# Side-chain substitutions in a minibinder against a DUF4440 protein

A tryptophan in a loop near the C-terminus marks this site on a DUF4440 domain-containing protein from Actinomycetes. The binder is a helical miniprotein of 90 residues. All structures and changes in binding described here come from computation, not experiment.

Target sequence: MSAVRVADAATRAAVLATEDARRAALVAHDLDALDALFDDTLVHVHAPGLIHTKALLMEHVATRHAYLAVTRDDLVVRTIGDDVAVVTGRIVNRLRTAEGGERTLGGVATQVLVRGDDGRWRFVSFQMTPDGKQEWGALPSQLAAGPDDQKDSAR

Starting binder: SEEDRELLRELMEILLKESGLPEDDEELFDYFWERFSDDLKSPSGQYRLLRGLANYFVSNGPKLVFDDRQEAFDYIRRVFEEVKERLKKR

Co-folded model of the target and the binder:
Amino acid sequence: MSAVRVADAATRAAVLATEDARRAALVAHDLDALDALFDDTLVHVHAPGLIHTKALLMEHVATRHAYLAVTRDDLVVRTIGDDVAVVTGRIVNRLRTAEGGERTLGGVATQVLVRGDDGRWRFVSFQMTPDGKQEWGALPSQLAAGPDDQKDSAR
Amino acid sequence: SEEDRELLRELMEILLKESGLPEDDEELFDYFWERFSDDLKSPSGQYRLLRGLANYFVSNGPKLVFDDRQEAFDYIRRVFEEVKERLKKR
């Protein structure tokens, strides 16, 4: 069989219901629900590039109730065999900032889910590319400098 | 100057501790000191230092999570000003 295909209607519905549960759990700060939705092998890449294991992500979410809303749009669900799903599409996070304000972070995300022996889908990967101008600045070798600091100025 | 070196060291120790990284990372400190020690002498240089620190910590601090580089910069600037005030009072 083909390794990769667009998900059939039933698989698409089950995978998107899992994403709906993740969105609801983030907004409700429902840590037990999130724990059940995340596979123990989850790798979460935050928008600026910080990589978390499940344990680090759960600690972060537990200590900072950041999510006011999560909106998804234009989701495409593909499967690889029977037990792997890839979801790609729009995401907009409305976030509470550490200073008590509010910020909106929009972009496009790709997520990977696996179906366990219990038949439940769980997340194993999350990463988004934020909208707008990317200030990914320095090459890895330029850790202390932004893109503008490569020139020899008066030093 | 010894004051500038102390300022950078105090700032980096706080950031490393909050990030869940080793507080005494001498290699990382030496990197920032060599690159930014002269920059500490002016407000525009301090801006470049804070930007460099933000670029590093947005992806290298497992316990210090930022949603974007501007958030990281603003936080680090606040810590920087607090350290400056603390050191002036010594």

Initially, binder Arg69 rests against that tryptophan, Trp136, and binder Val58 meets target Pro48. The binder loop between helices 3 and 4 supplies the other contacts, including salt bridges from Lys63 to target Glu59 and from Asp68 to target Arg103. Each step is compared with the parent, the best design so far.

Step 1. R51L, in helix 3, gives a predicted loss. Binder Arg51 has no persistent target partner, yet the leucine variant cannot be placed reliably on the target. The contacts do not explain the result, and the parent stays.

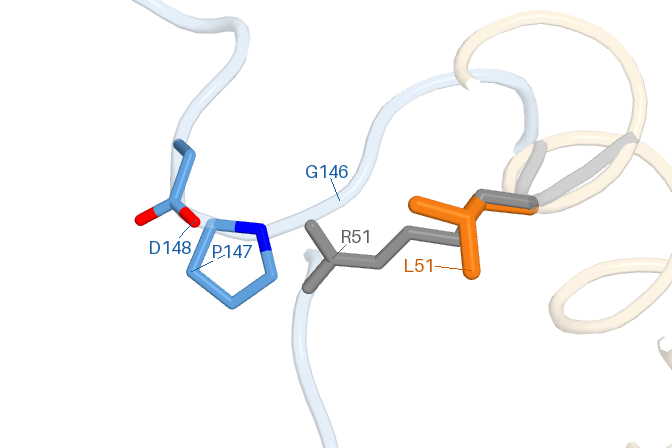
R51L overlaid on the parent's pose, with the old side chain gray, the new one orange, and target Gly146, Pro147 and Asp148 blue. In every panel, a dashed line is a polar contact in that particular model; the text counts only contacts that most of the models share.

Step 2. R35K, in helix 2, is expected to reduce affinity. Lysine keeps the charge, and binder Arg35 has no regular contact to lose, so it is unclear why the pose becomes uncertain. Arginine is retained.

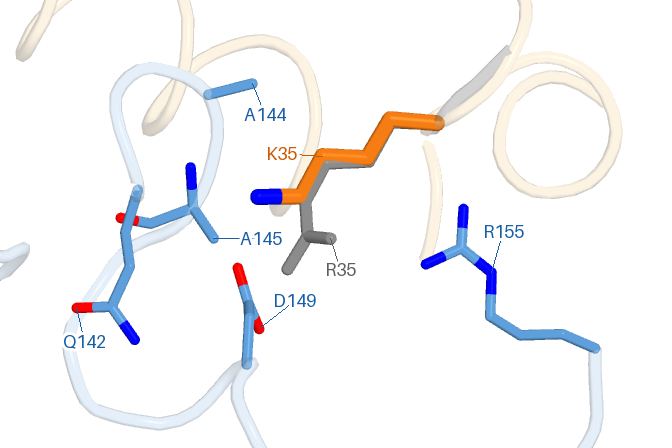
R35K overlaid on the parent's pose, near target Gln142, Asp149 and Arg155.

Step 3. F36L/S44D/P62Y brings a large predicted gain and becomes the parent. In helix 3, where serine had no lasting contact, binder Asp44 lies against target Leu139 and hydrogen-bonds to the backbone and side chain of Ser141, good partners for a carboxylate. In the binder's loops, Leu36 stays out of the interface, while Tyr62 keeps proline's contacts with target His52 and Leu56. The pose shifts, bringing binder Pro43 and Tyr47 onto target Pro140 and bonding binder Arg51 to the backbone of target Gly137. Asp44 plausibly contributes, but this step cannot apportion credit.

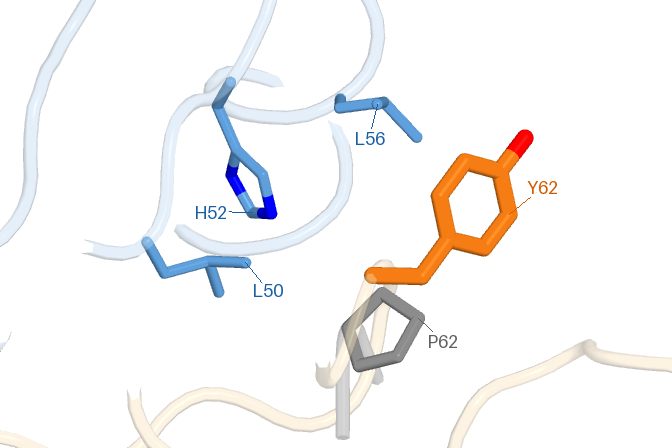
P62Y beside target Leu50, His52 and Leu56.

Step 4. With D44I, the modelled interaction gets much weaker. Isoleucine's side chain cannot reproduce aspartate's hydrogen bonds to target Ser141, and no dependable pose emerges. This suggests that the polar bonds matter, and Asp44 stays.

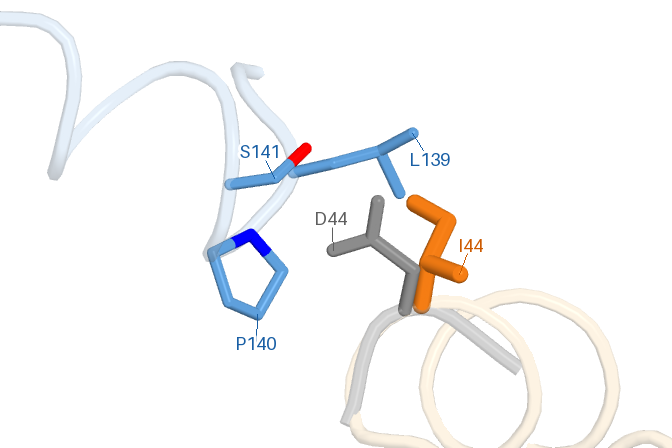
D44I overlaid on the parent's pose, by target Leu139, Pro140 and Ser141.

Step 5. R69H, in helix 4, underperforms in silico and is dropped. Like arginine, histidine bonds to target Gln134 and touches Trp136, and it also reaches Pro48. However, binder Arg51 loses target Gly137 and Leu139, and binder Ser59 loses target Gly49. Fitting the shorter ring may come at the expense of helix 3.

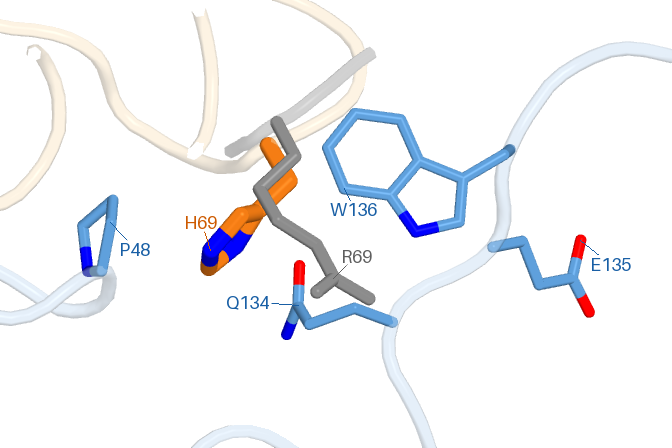
R69H among target Pro48, Gln134, Glu135 and Trp136.

Step 6. R69Y is expected to be a far weaker binder. Arginine's contacts with target Gln134 and Trp136 give way to an unresolved pose. Since both rings fare poorly, the position probably prefers the long, flexible cation, which is kept.

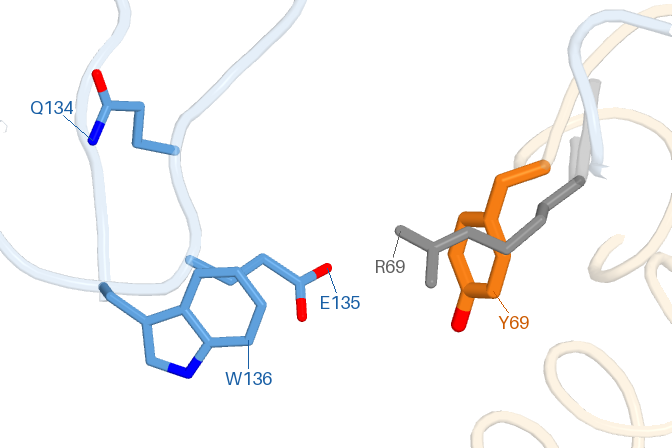
R69Y next to target Gln134, Glu135 and Trp136.

Step 7. S59R, in helix 3, is expected to enhance affinity and is carried forward. Arginine sits against target Gly49 just as serine did. Elsewhere, binder Tyr47 gains target Leu139 and binder Asn55 hydrogen-bonds to target Trp136, while binder Arg51 releases target Gly137 and Leu139. The benefit may therefore lie in how the whole helix settles.

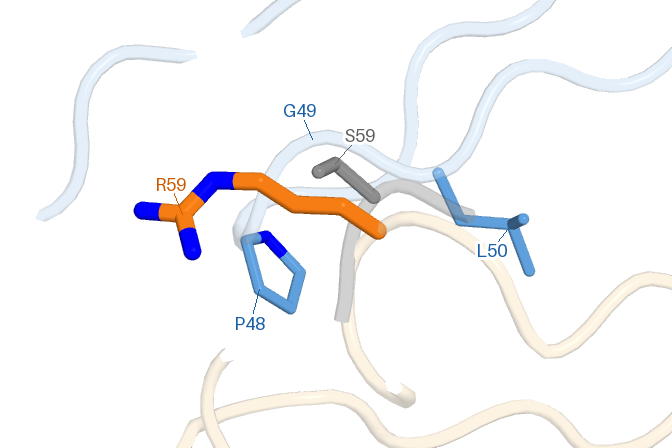
S59R alongside target Pro48, Gly49 and Leu50.

Step 8. D44A/R51P/D67P produces a large predicted loss and is discarded. The original residues touch target Ser141, Trp136 and Leu95, respectively, whereas the variant finds no reliable placement. Alanine removes a hydrogen-bonding group, and proline may disrupt helix 3 or constrain the loop, but these effects cannot be separated.

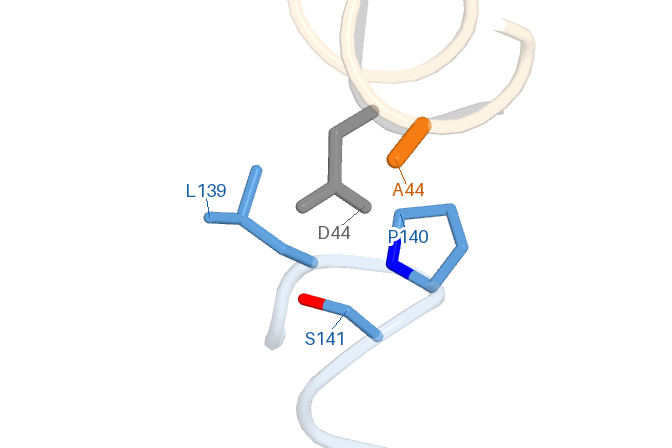
D44A overlaid on the parent's pose, near target Leu139, Pro140 and Ser141.

Step 9. N55W, in helix 3, makes the modelled interaction much weaker. Binder Asn55 both touches and hydrogen-bonds to target Trp136, and with tryptophan the pose is uncertain. A bulky indole probably fits poorly in place of the small amide, so asparagine remains.

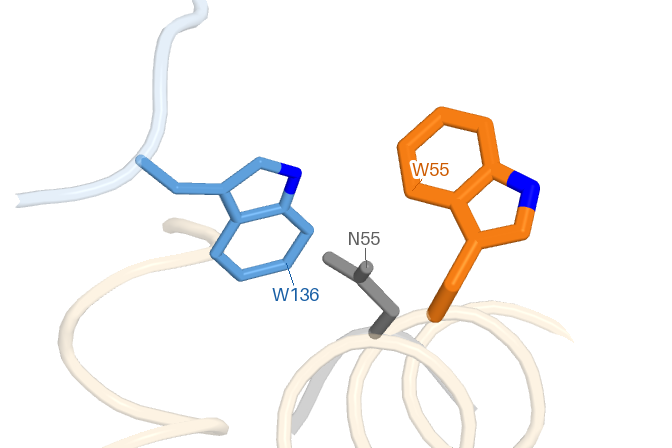
N55W beside target Trp136.

Step 10. N55I/V58I/D67E underperforms heavily in silico and is not adopted. Binder Ile55 still touches target Trp136 but cannot hydrogen-bond to it, and binder Ile58 keeps target Pro48 but loses the backbone bond to Leu50. Binder Ala54 and Lys63 also lose packing, while Glu67 adds a bond to target His46. The lost hydrogen bonds may be responsible, though a combined result cannot convict any single substitution.

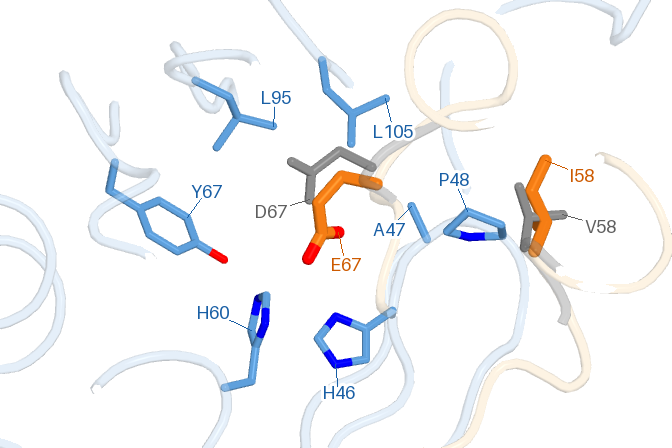
D67E and V58I with target His46, Ala47, Pro48 and Leu95.

Step 11. K63Y is expected to reduce affinity sharply. In the binder loop, Lys63 lies along target Leu56 and forms a salt bridge with Glu59, whereas the tyrosine variant has no trustworthy pose. Losing the charge pair is a likely cause, and lysine stays.

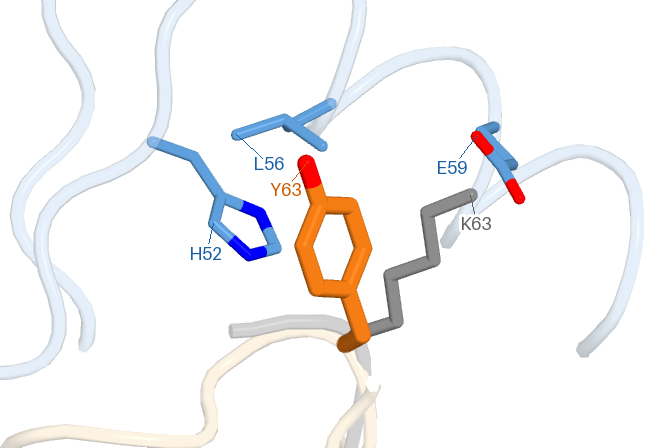
K63Y overlaid on the parent's pose, by target His52, Leu56 and Glu59.

Step 12. R78H, in helix 4, leaves predicted binding essentially unchanged. Histidine gives up arginine's salt bridge with target Glu99 and finds no replacement. That bridge apparently adds little, a reminder that charge pairs differ in value. The parent stands.

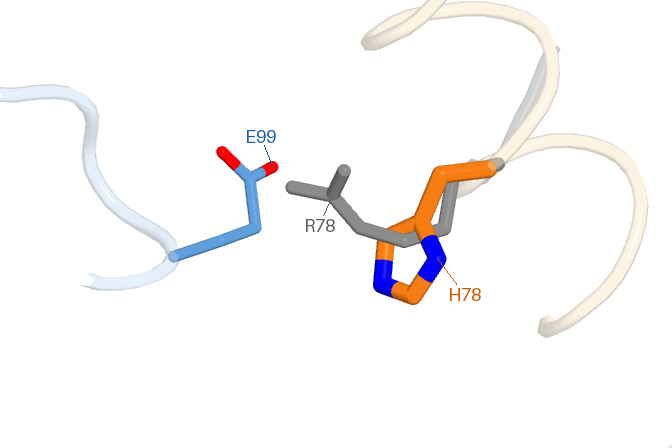
R78H near target Glu99.

Step 13. R51W leads to a large predicted loss and is set aside. Tryptophan contacts target Trp136 as arginine does, but binder Ala54 loses its packing there and Asn55 its hydrogen bond. Binder Pro43 also leaves target Pro140. The rigid ring may keep helix 3 from seating closely.

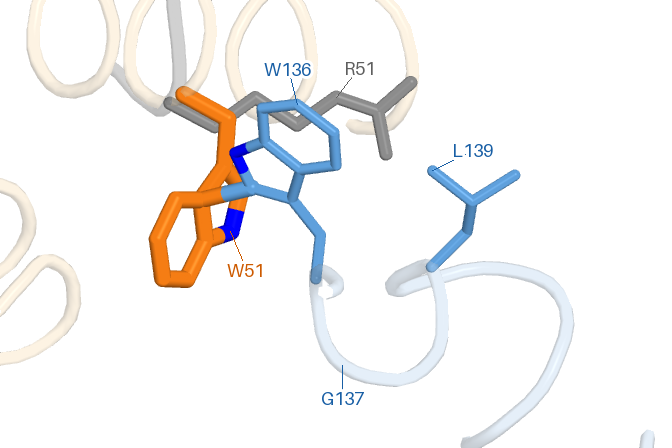
R51W with target Trp136, Gly137 and Leu139.

Step 14. R59E/Y62P/R69Y is expected to be a much weaker binder and goes no further. The parent's residues meet target Gly49, Leu56 and Trp136, respectively, but the variant's placement is unresolved. R69Y was damaging alone and could suffice here, so little can be inferred about the charge reversal or the return to proline.

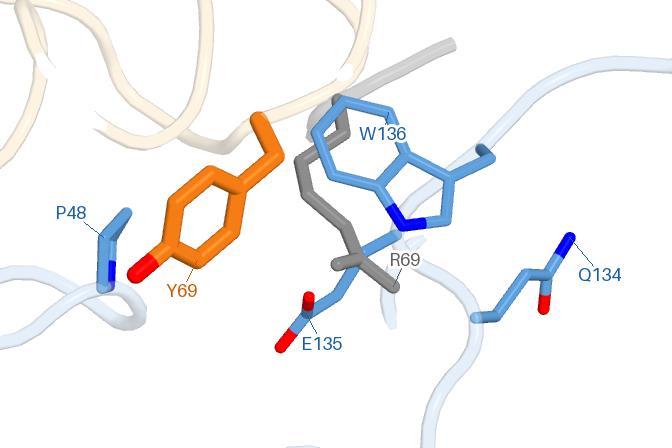
R69Y among target Pro48, Gln134, Glu135 and Trp136.

Step 15. With P43A/R59Q/Y62F, the modelled interaction gets far weaker. Each position keeps its partners, and binder Gln59 adds a bond to the backbone of target Pro48, although binder Lys63 slips off target Leu56. These modest differences do not explain so large an effect. The parent is retained.

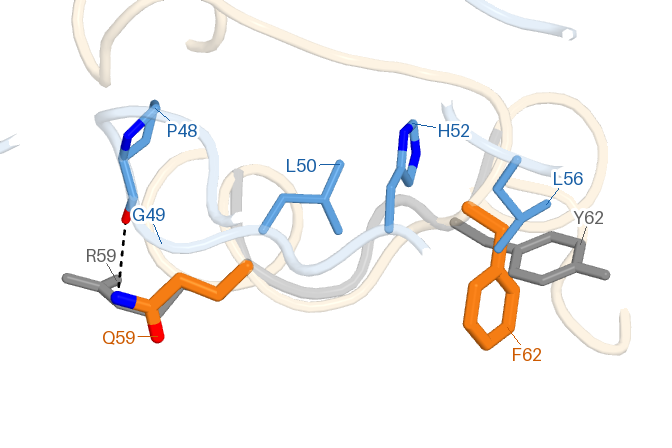
R59Q and Y62F beside target Pro48, Gly49, His52 and Leu56.

Step 16. Y47W, in helix 3, performs about as well as the parent in silico. Either ring covers target Leu139 and Pro140, and binder Arg51 regains target Gly137 and Leu139. This nonpolar patch seems to accept both aromatics, and tyrosine stays.

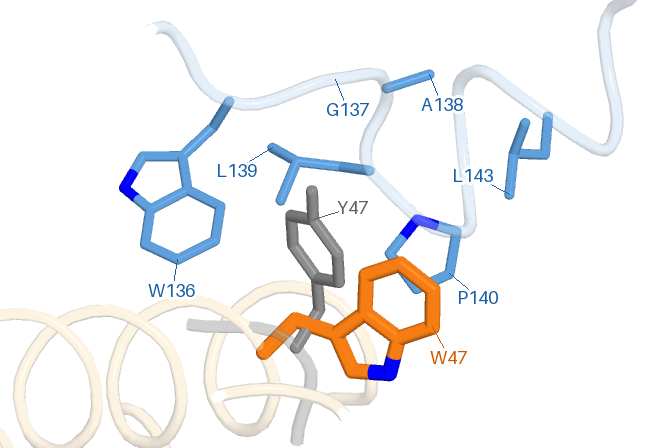
Y47W near target Trp136, Gly137, Leu139 and Pro140.

Step 17. D67E yields a predicted gain and joins the parent. Longer by a methylene, glutamate keeps aspartate's contact with target Leu95 and hydrogen-bonds to His46 and the backbone of Ala47. Binder Phe66, Gln70 and Glu71 also pick up target Ala98, Arg103 and Thr97, respectively. The extra reach probably anchors the loop, and the loss in step 10 now points to the accompanying isoleucines.

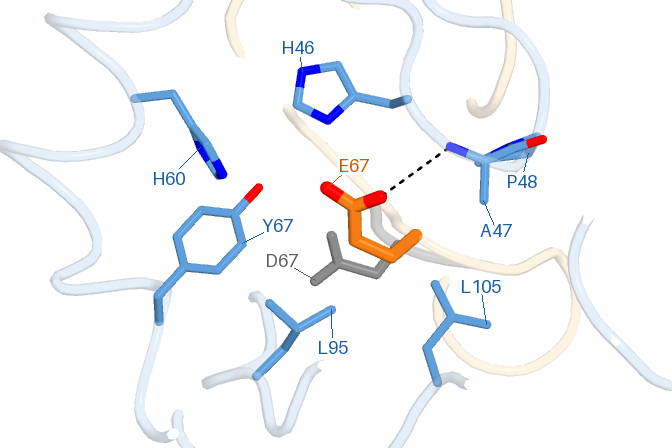
D67E among target His46, Ala47, His60 and Leu95.

Step 18. N55E is expected to have little effect on affinity. Glutamate preserves asparagine's packing and hydrogen bond with target Trp136, suggesting that an oxygen acceptor is what this position needs. Binder Val58 loses its backbone bond to target Leu50 and binder Arg59 leaves target Gly49, at no evident net cost. Asparagine is kept.

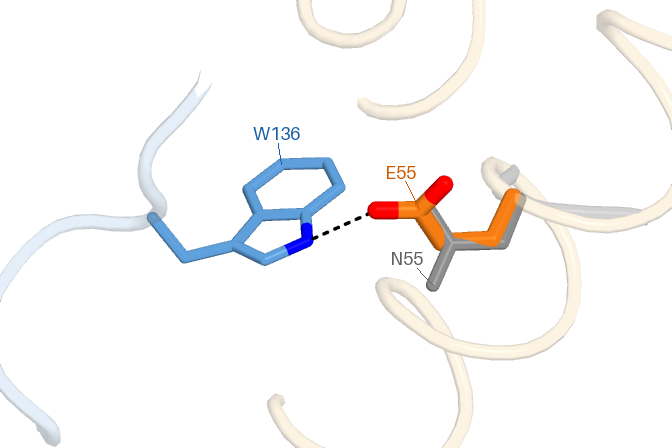
N55E next to target Trp136.

The best design is that of step 17, which carries F36L/S44D/S59R/P62Y/D67E and is expected to be a far stronger binder than the start.

Final binder: SEEDRELLRELMEILLKESGLPEDDEELFDYFWERLSDDLKSPDGQYRLLRGLANYFVRNGYKLVFEDRQEAFDYIRRVFEEVKERLKKR

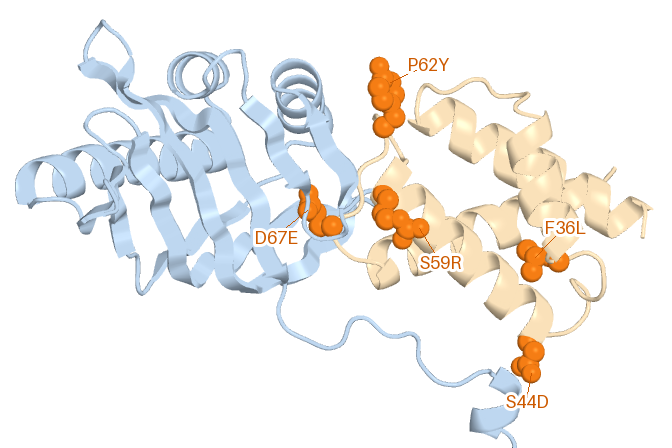
The whole final complex, with the target pale blue, the binder pale orange and the side chains that differ from the start as orange spheres.

The predictions favor a binder that engages the target from Trp136 to Ser141 with helix 3. On the binder, that means aspartate at 44 for target Ser141, tyrosine or tryptophan at 47 over target Leu139 and Pro140, and an acceptor such as asparagine or glutamate at 55 for target Trp136. Arginine is preferred at binder positions 51 and 69, both against that tryptophan, and at 59, beside target Gly49. In the binder loop, the models favor lysine at 63 opposite target Glu59 and glutamate at 67 to reach target His46 and Ala47. Binder Tyr62 is retained but never tested alone, while position 78 tolerates losing its salt bridge.

The predictions disfavor aromatic rings at binder positions 51, 55, 63 and 69, and a hydrophobic replacement for Asp44. Around the target's tryptophan, polar side chains consistently fare better in the models than added aromatic bulk.